Scientist: The standout residue of this site is the lysine in the phosphate-binding loop of our target, thymidylate kinase from Acidobacteriota. The binder is a 68-residue minibinder.

Target sequence: MPFITFEGVEGSGKSTQVKLAAARLRARRRPVLATREPGGTRIGRILRGLLLTKGRRELDSVTEWLLFEADRRQHVLEVIRPALAAGLFVLCDRFSDATEAYQQVGRRLDRSLVGKVDALARDGIVPDLTLLYDLDPREGLARARRRGRGTVGRFEKTEIRFHEDVRRAYLRIAKRDRARVRVFDASQPAALLFRETWSALSERFGV

Starting binder: DDEEFFKILVKLILKIKDPEARKEMYKFAEEFRSASGKDKEEVLDEMIEFYQEVLDLEDDDDFIYIVV

A model of the two together, with the target as the first chain:
Amino acid sequence: MPFITFEGVEGSGKSTQVKLAAARLRARRRPVLATREPGGTRIGRILRGLLLTKGRRELDSVTEWLLFEADRRQHVLEVIRPALAAGLFVLCDRFSDATEAYQQVGRRLDRSLVGKVDALARDGIVPDLTLLYDLDPREGLARARRRGRGTVGRFEKTEIRFHEDVRRAYLRIAKRDRARVRVFDASQPAALLFRETWSALSERFGV
Amino acid sequence: DDEEFFKILVKLILKIKDPEARKEMYKFAEEFRSASGKDKEEVLDEMIEFYQEVLDLEDDDDFIYIVV
Repeated sequence: MPFITFEGVEGSGKSTQVKLAAARLRARRRPVLATREPGGTRIGRILRGLLLTKGRRELDSVTEWLLFEADRRQHVLEVIRPALAAGLFVLCDRFSDATEAYQQVGRRLDRSLVGKVDALARDGIVPDLTLLYDLDPREGLARARRRGRGTVGRFEKTEIRFHEDVRRAYLRIAKRDRARVRVFDASQPAALLFRETWSALSERFGV
Repeated sequence: DDEEFFKILVKLILKIKDPEARKEMYKFAEEFRSASGKDKEEVLDEMIEFYQEVLDLEDDDDFIYIVV
């Protein structure tokens, strides 16, 4: 059954598209599981909590990366693989491409080592289709920071540059793997973006 | 299909901890019930836009990737 991943910078609207796609599949009586990384398992939720501590945890980049990979390994074995074997569509909010874009490129971790460890974490699972919701990081961060209204937030130059590197990494992944990765302009209204998302799913999987 | 999608969207929106979500859902339900054809699609589009707006207000999860 199809394994479909949703990727993009913060604020790109990808999680909305996951939920809408899952809702439409259910409306058409297709078995579907919507999940996410990190945090797709009980252990993963604990790991997500460790990673999610805004401004209070400063993790070494290798430590951060290894926690994401640990979450992925458990998620693949406990949730993704069993759901695919049971005949479900699996829609996953972030997967290995996020690790390449954020940790490998953004945190400047070694490509060969990241590749080898991630292969272990994936345990042979590869997405059939990846939906990349491309957005200017300035806009994405502005959308994401509107939640932190109790703290006056300015984007640091390093935050913008980091996410510009992440965006470029995602676009390189898409260019490298045109058969798997489909790129969308996430600056569009959510409803138009969803029509394109659904069109891509319908075209590829006959839904 | 639009009927089933509408029902599922209502459930998704009502799960969000936004006090305006419940009030807006009564409005959308009335509009959807009274609409026909392409007008139903327009109501669904409006619901999708509202869902995105409300979900953006709740979603803290993307902060994991922000450089501190």

Colleague: That is the target's Lys14. Every structure and outcome here is a model's prediction, with no measurement behind it.

Scientist: Take Asp61Glu with Asp62Glu. In the binder's tail, Asp61 forms salt bridges with target Arg36 and Arg48, while Asp62 pairs with Lys14 and Arg94 and touches Glu10 and Gly11. Does this undermine what the starting design does well?

Colleague: No, it is predicted to keep pace. The pose shifts and neither glutamate finds a steady partner, so the contacts don't explain the tie. The start remains our baseline, the best design so far.

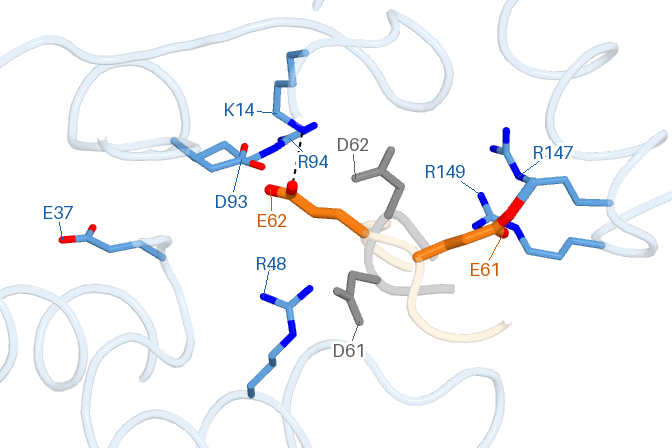
Asp61Glu and Asp62Glu near target Lys14, Arg48 and Arg94, with old side chains gray, new ones orange and target residues blue. Each close-up shows one of several predicted models, with close polar atoms joined by dashes; some don't hold up in repeat predictions, and the text doesn't count them.

Scientist: Binder Asp59, in the same tail, grazes target Arg147. Does Asp59Asn make a better or a worse binder?

Colleague: A worse one, by prediction. Asparagine still grazes Arg147, but binder Asp61 and Asp62 lose their salt bridges to target Arg36 and Lys14. The negative charge may help position the tail.

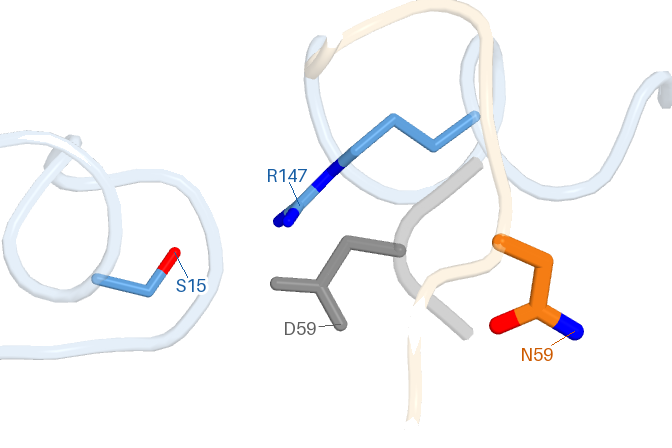
Asp59Asn with target Ser15 and Arg147.

Scientist: Ile8, in the binder's first helix, rests against target Ala23, Arg26 and Ala27. Would Ile8Glu hurt binding?

Colleague: No, it should help greatly. Glutamate keeps those contacts and adds a salt bridge to Arg26. Its methylene groups probably stand in for isoleucine while its tip pairs with the arginine. This becomes the baseline.

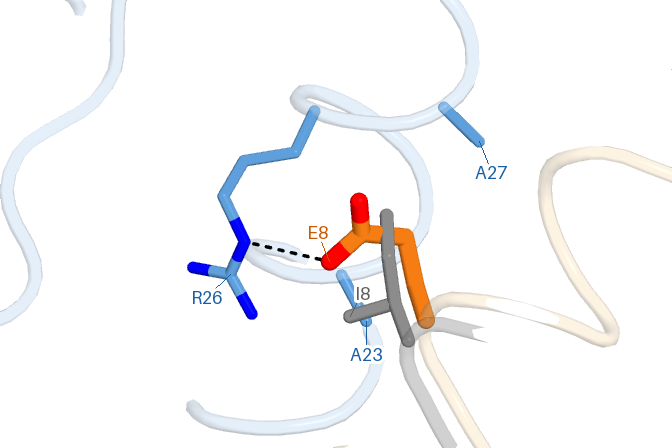
Ile8Glu with target Ala23, Arg26 and Ala27.

Scientist: Glu58, ending the binder's third helix, has no lasting target contact. Does Glu58His leave binding unchanged?

Colleague: No, predicted binding goes up. Histidine has no steady partner either, so any effect is probably indirect. Binder Leu12 gains contact with target Ala23, while binder Phe63 leaves target Leu52. We carry the edit forward.

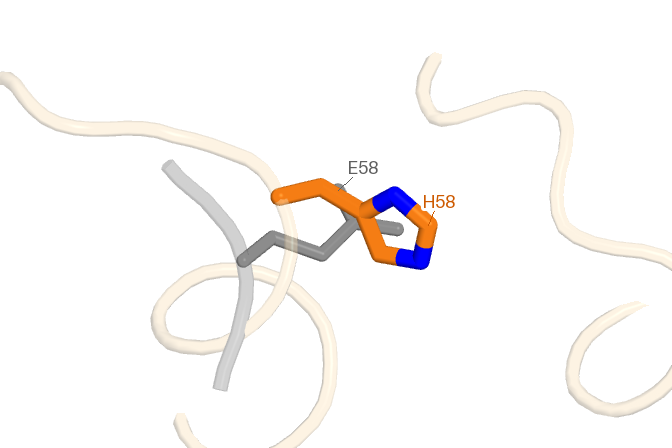
Glu58His, with no target residue near enough to draw.

Scientist: Binder Asp59 now makes no steady contact. I claim the Asp59Gly variant beats the baseline. Agree?

Colleague: I disagree; it is expected to bind worse. Glycine only brushes target Arg147, and binder Tyr65 loses target Arg94. Like asparagine, glycine removes the charge, which may be the shared problem.

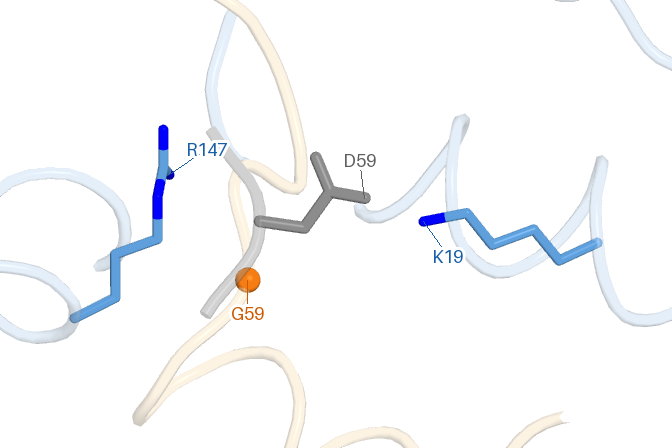
Asp59Gly with target Lys19 and Arg147.

Scientist: Leu55, in the binder's third helix, lies against target Thr16 and Lys19. Does Leu55Tyr undermine the baseline?

Colleague: No, the prediction is about level. Tyrosine meets target Ser15 instead, apparently an even trade. We keep leucine.

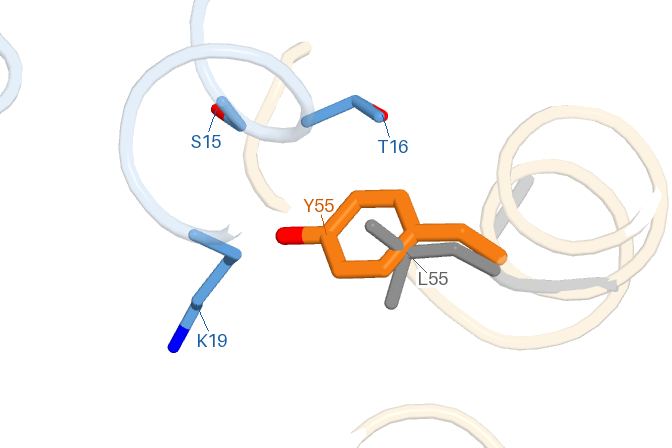
Leu55Tyr with target Ser15, Thr16 and Lys19.

Scientist: Leu12, in the binder's first helix, touches target Lys19, Leu20 and Ala23. How would you assess Leu12Phe?

Colleague: As a far worse binder in the model. Phenylalanine loses Leu20, binder Glu8 loses its bridge to target Arg26, and binder Tyr51 leaves target Thr16. The ring may be too bulky for the helices to sit closely.

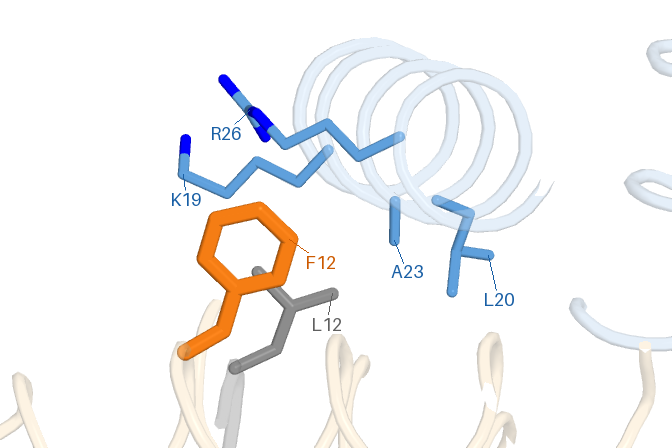
Leu12Phe with target Lys19, Leu20, Ala23 and Arg26.

Scientist: On that binder helix, Glu4 touches target Ala27, and Phe5 nestles against Ala23, Arg24 and Phe194. Would Glu4Asp with Phe5Leu hurt?

Colleague: Yes, it's predicted to hurt badly. Aspartate only skims Ala27, and leucine only skims Arg24. The smaller side chains probably fall short of this patch, though their effects can't be separated.

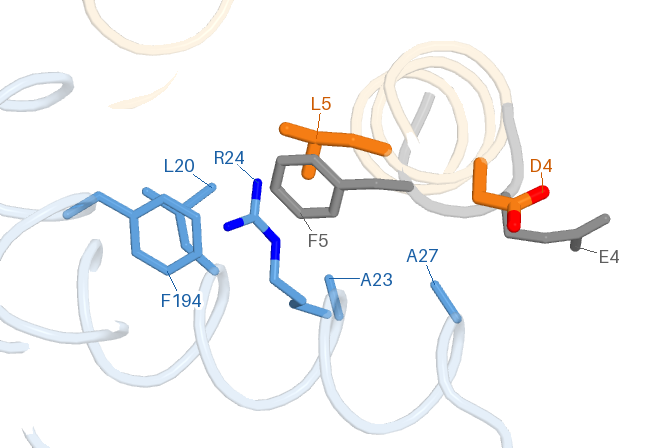
Glu4Asp and Phe5Leu with target Ala23, Arg24, Ala27 and Phe194.

Scientist: Ile48, in the binder's third helix, sits against target Leu20, Ala190 and Ala191, while binder Asp62 currently just grazes target Glu10. Does Ile48Trp with Asp62Ser leave binding unchanged?

Colleague: No, computed binding falls sharply. The model cannot place this variant reliably, so there are no contacts to read. Tryptophan might overfill the patch, but the lost charge could also matter.

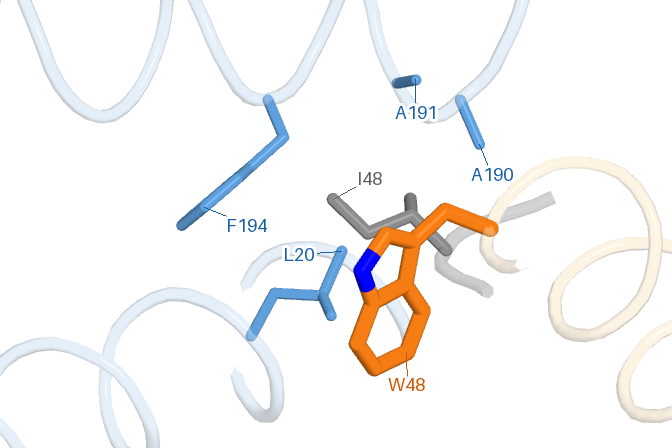
Ile48Trp, with the variant laid onto the earlier pose, beside target Leu20, Ala190, Ala191 and Phe194.

Scientist: Gln52, a turn along that binder helix, touches target Thr16 and Ala190. My claim is that Gln52Tyr improves on the baseline.

Colleague: I disagree; modelled binding is worse. Yet tyrosine keeps both contacts and adds hydrogen bonds to target Gln17 and the Gly13 backbone. The contacts don't account for the decline.

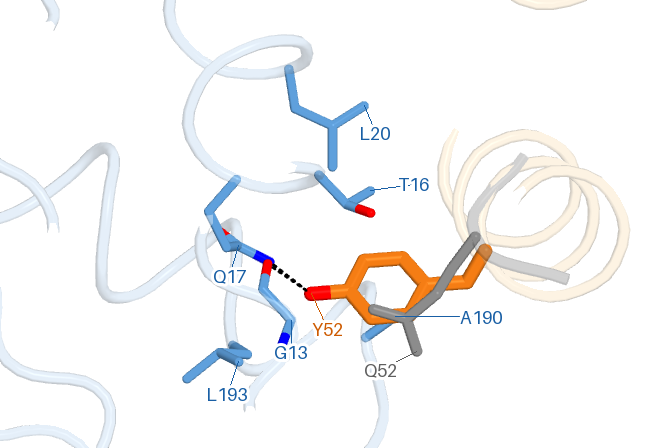
Gln52Tyr with target Gly13, Thr16, Gln17 and Ala190.

Scientist: Asp45, also in the binder's third helix, touches target Ala191 and forms a salt bridge with Arg195. Does Asp45Tyr undermine the baseline?

Colleague: Yes, the model says it does. Tyrosine lies against both residues but cannot form the salt bridge, and the ring's contact probably doesn't repay that loss.

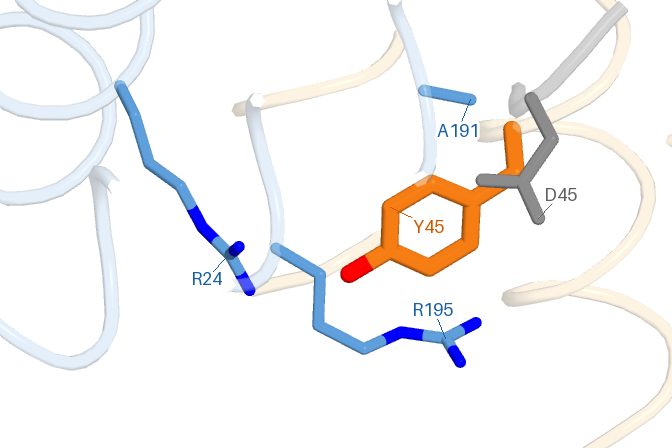
Asp45Tyr with target Ala191 and Arg195.

Scientist: Glu30, in the binder's second helix, has no steady target partner. Glu49, in its third, touches target Pro189 and Ala190 and hydrogen bonds to the backbone of Ala190 and Ala191. Is Glu30Arg with Glu49Asn better or worse?

Colleague: Better, as predicted. Asn49 keeps the hydrogen bonds, and Arg30 has no lasting contact. Binder Asp62 gains a hydrogen bond to the target's Ser15 backbone, and binder Tyr65 reaches target Ala98. The tail may be seated better, but neither edit can be credited alone. Both join the baseline.

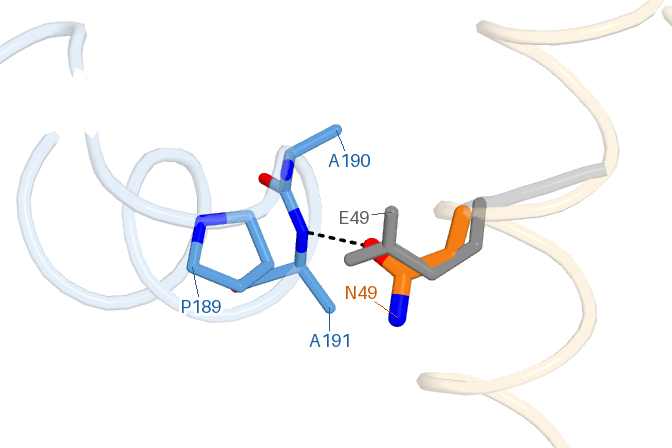
Glu49Asn with target Pro189, Ala190 and Ala191.

Scientist: Leu57, late in the binder's third helix, only brushes target Arg147. Would Leu57Gly hurt?

Colleague: Yes, it's expected to. Glycine makes no steady contact, the pose shifts, and binder Asp56 and Asp60 lose their bonds to Arg147. Its flexibility may loosen the helix end that positions them.

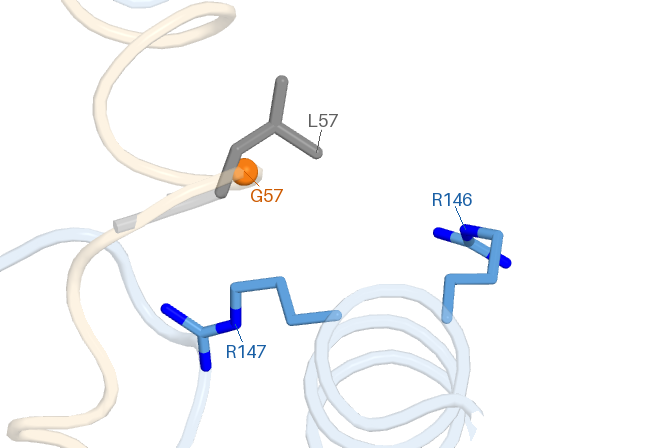
Leu57Gly with target Arg146 and Arg147.

Scientist: Binder Asp62 now hydrogen bonds to the target backbone from Gly11 to Ser15 and pairs with Lys14. Binder Ile66 touches target Phe68, Tyr102 and Phe162. Does Asp62Lys with Ile66Leu leave binding unchanged?

Colleague: No, predicted binding goes down. The pose shifts, Lys62 has no steady partner, and Leu66 moves to target Lys54. A loop that holds phosphate should suit a negative charge better than a positive one, though the edits aren't separated.

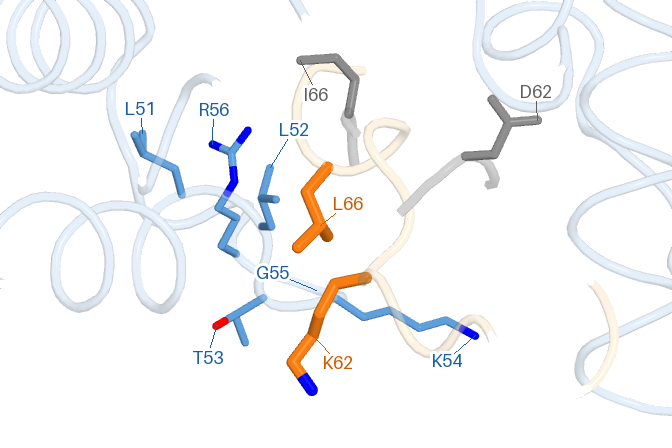
Asp62Lys and Ile66Leu, with the old binder laid onto the new pose, near target Leu52, Thr53 and Lys54.

Scientist: Binder Glu4 touches target Ala27, and Phe63, in the binder's tail, lies against target Gly11, Arg143, Ala144 and Arg147. I claim Glu4Asp with Phe63His beats the baseline.

Colleague: I disagree; it is computed to bind worse. Asp4 keeps Ala27 and gains a salt bridge to target Arg29, but His63 merely grazes target Glu10 and Leu52. Losing phenylalanine's packing is a plausible cause, although no variant isolates it.

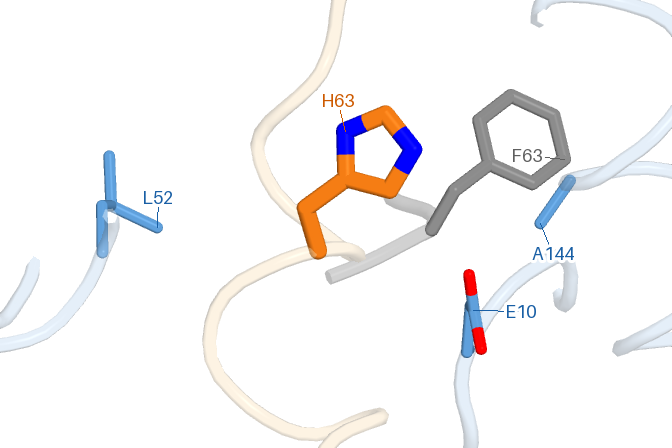
Phe63His, with the old binder laid onto the new pose, near target Glu10, Leu52 and Ala144.

Scientist: Which design is best overall?

Colleague: The one carrying Ile8Glu, Glu30Arg, Glu49Asn and Glu58His. It is predicted to bind far better than the start, with a confidently modelled interface.

Final binder: DDEEFFKELVKLILKIKDPEARKEMYKFAREFRSASGKDKEEVLDEMINFYQEVLDLHDDDDFIYIVV

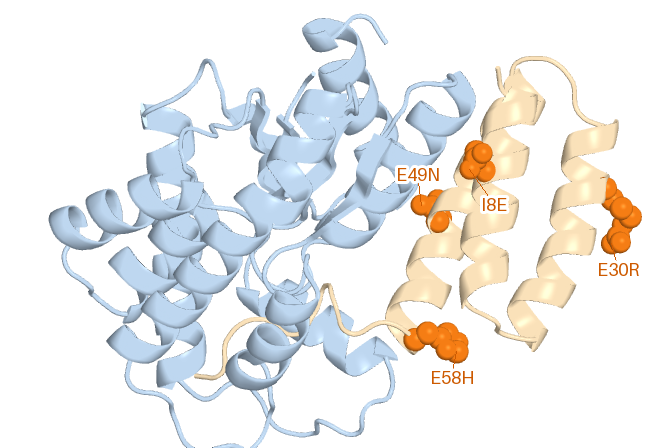
The whole final complex, with the target pale blue, the binder pale orange and side chains differing from the start as orange spheres.

Scientist: So what does this target want from a binder?

Colleague: The predictions favor close nonpolar packing flanked by acids. Binder Phe5, Leu12 and Ile48 cover the target helices around Leu20, Ala23 and Phe194, while binder Glu8 and Asp45 pair with target Arg26 and Arg195. Binder position 49 suits a side chain that can hydrogen bond to the target backbone at Ala190 and Ala191, and position 55 tolerates leucine or tyrosine.

They also favor an acidic tail, with binder Asp59, Asp60 and Asp61 meeting the target's lysine and arginine side chains, and Asp62 beside target Lys14, although glutamates at 61 and 62 tie early on. Binder Phe63, Tyr65 and Ile66 supply the tail's packing.

They disfavor aromatic rings at binder positions 12, 45 and 52, glycine at 57 and losing the charge at 59. From paired edits only, they also caution against shrinking Phe5, enlarging Ile48, putting histidine at 63 or making 62 positive.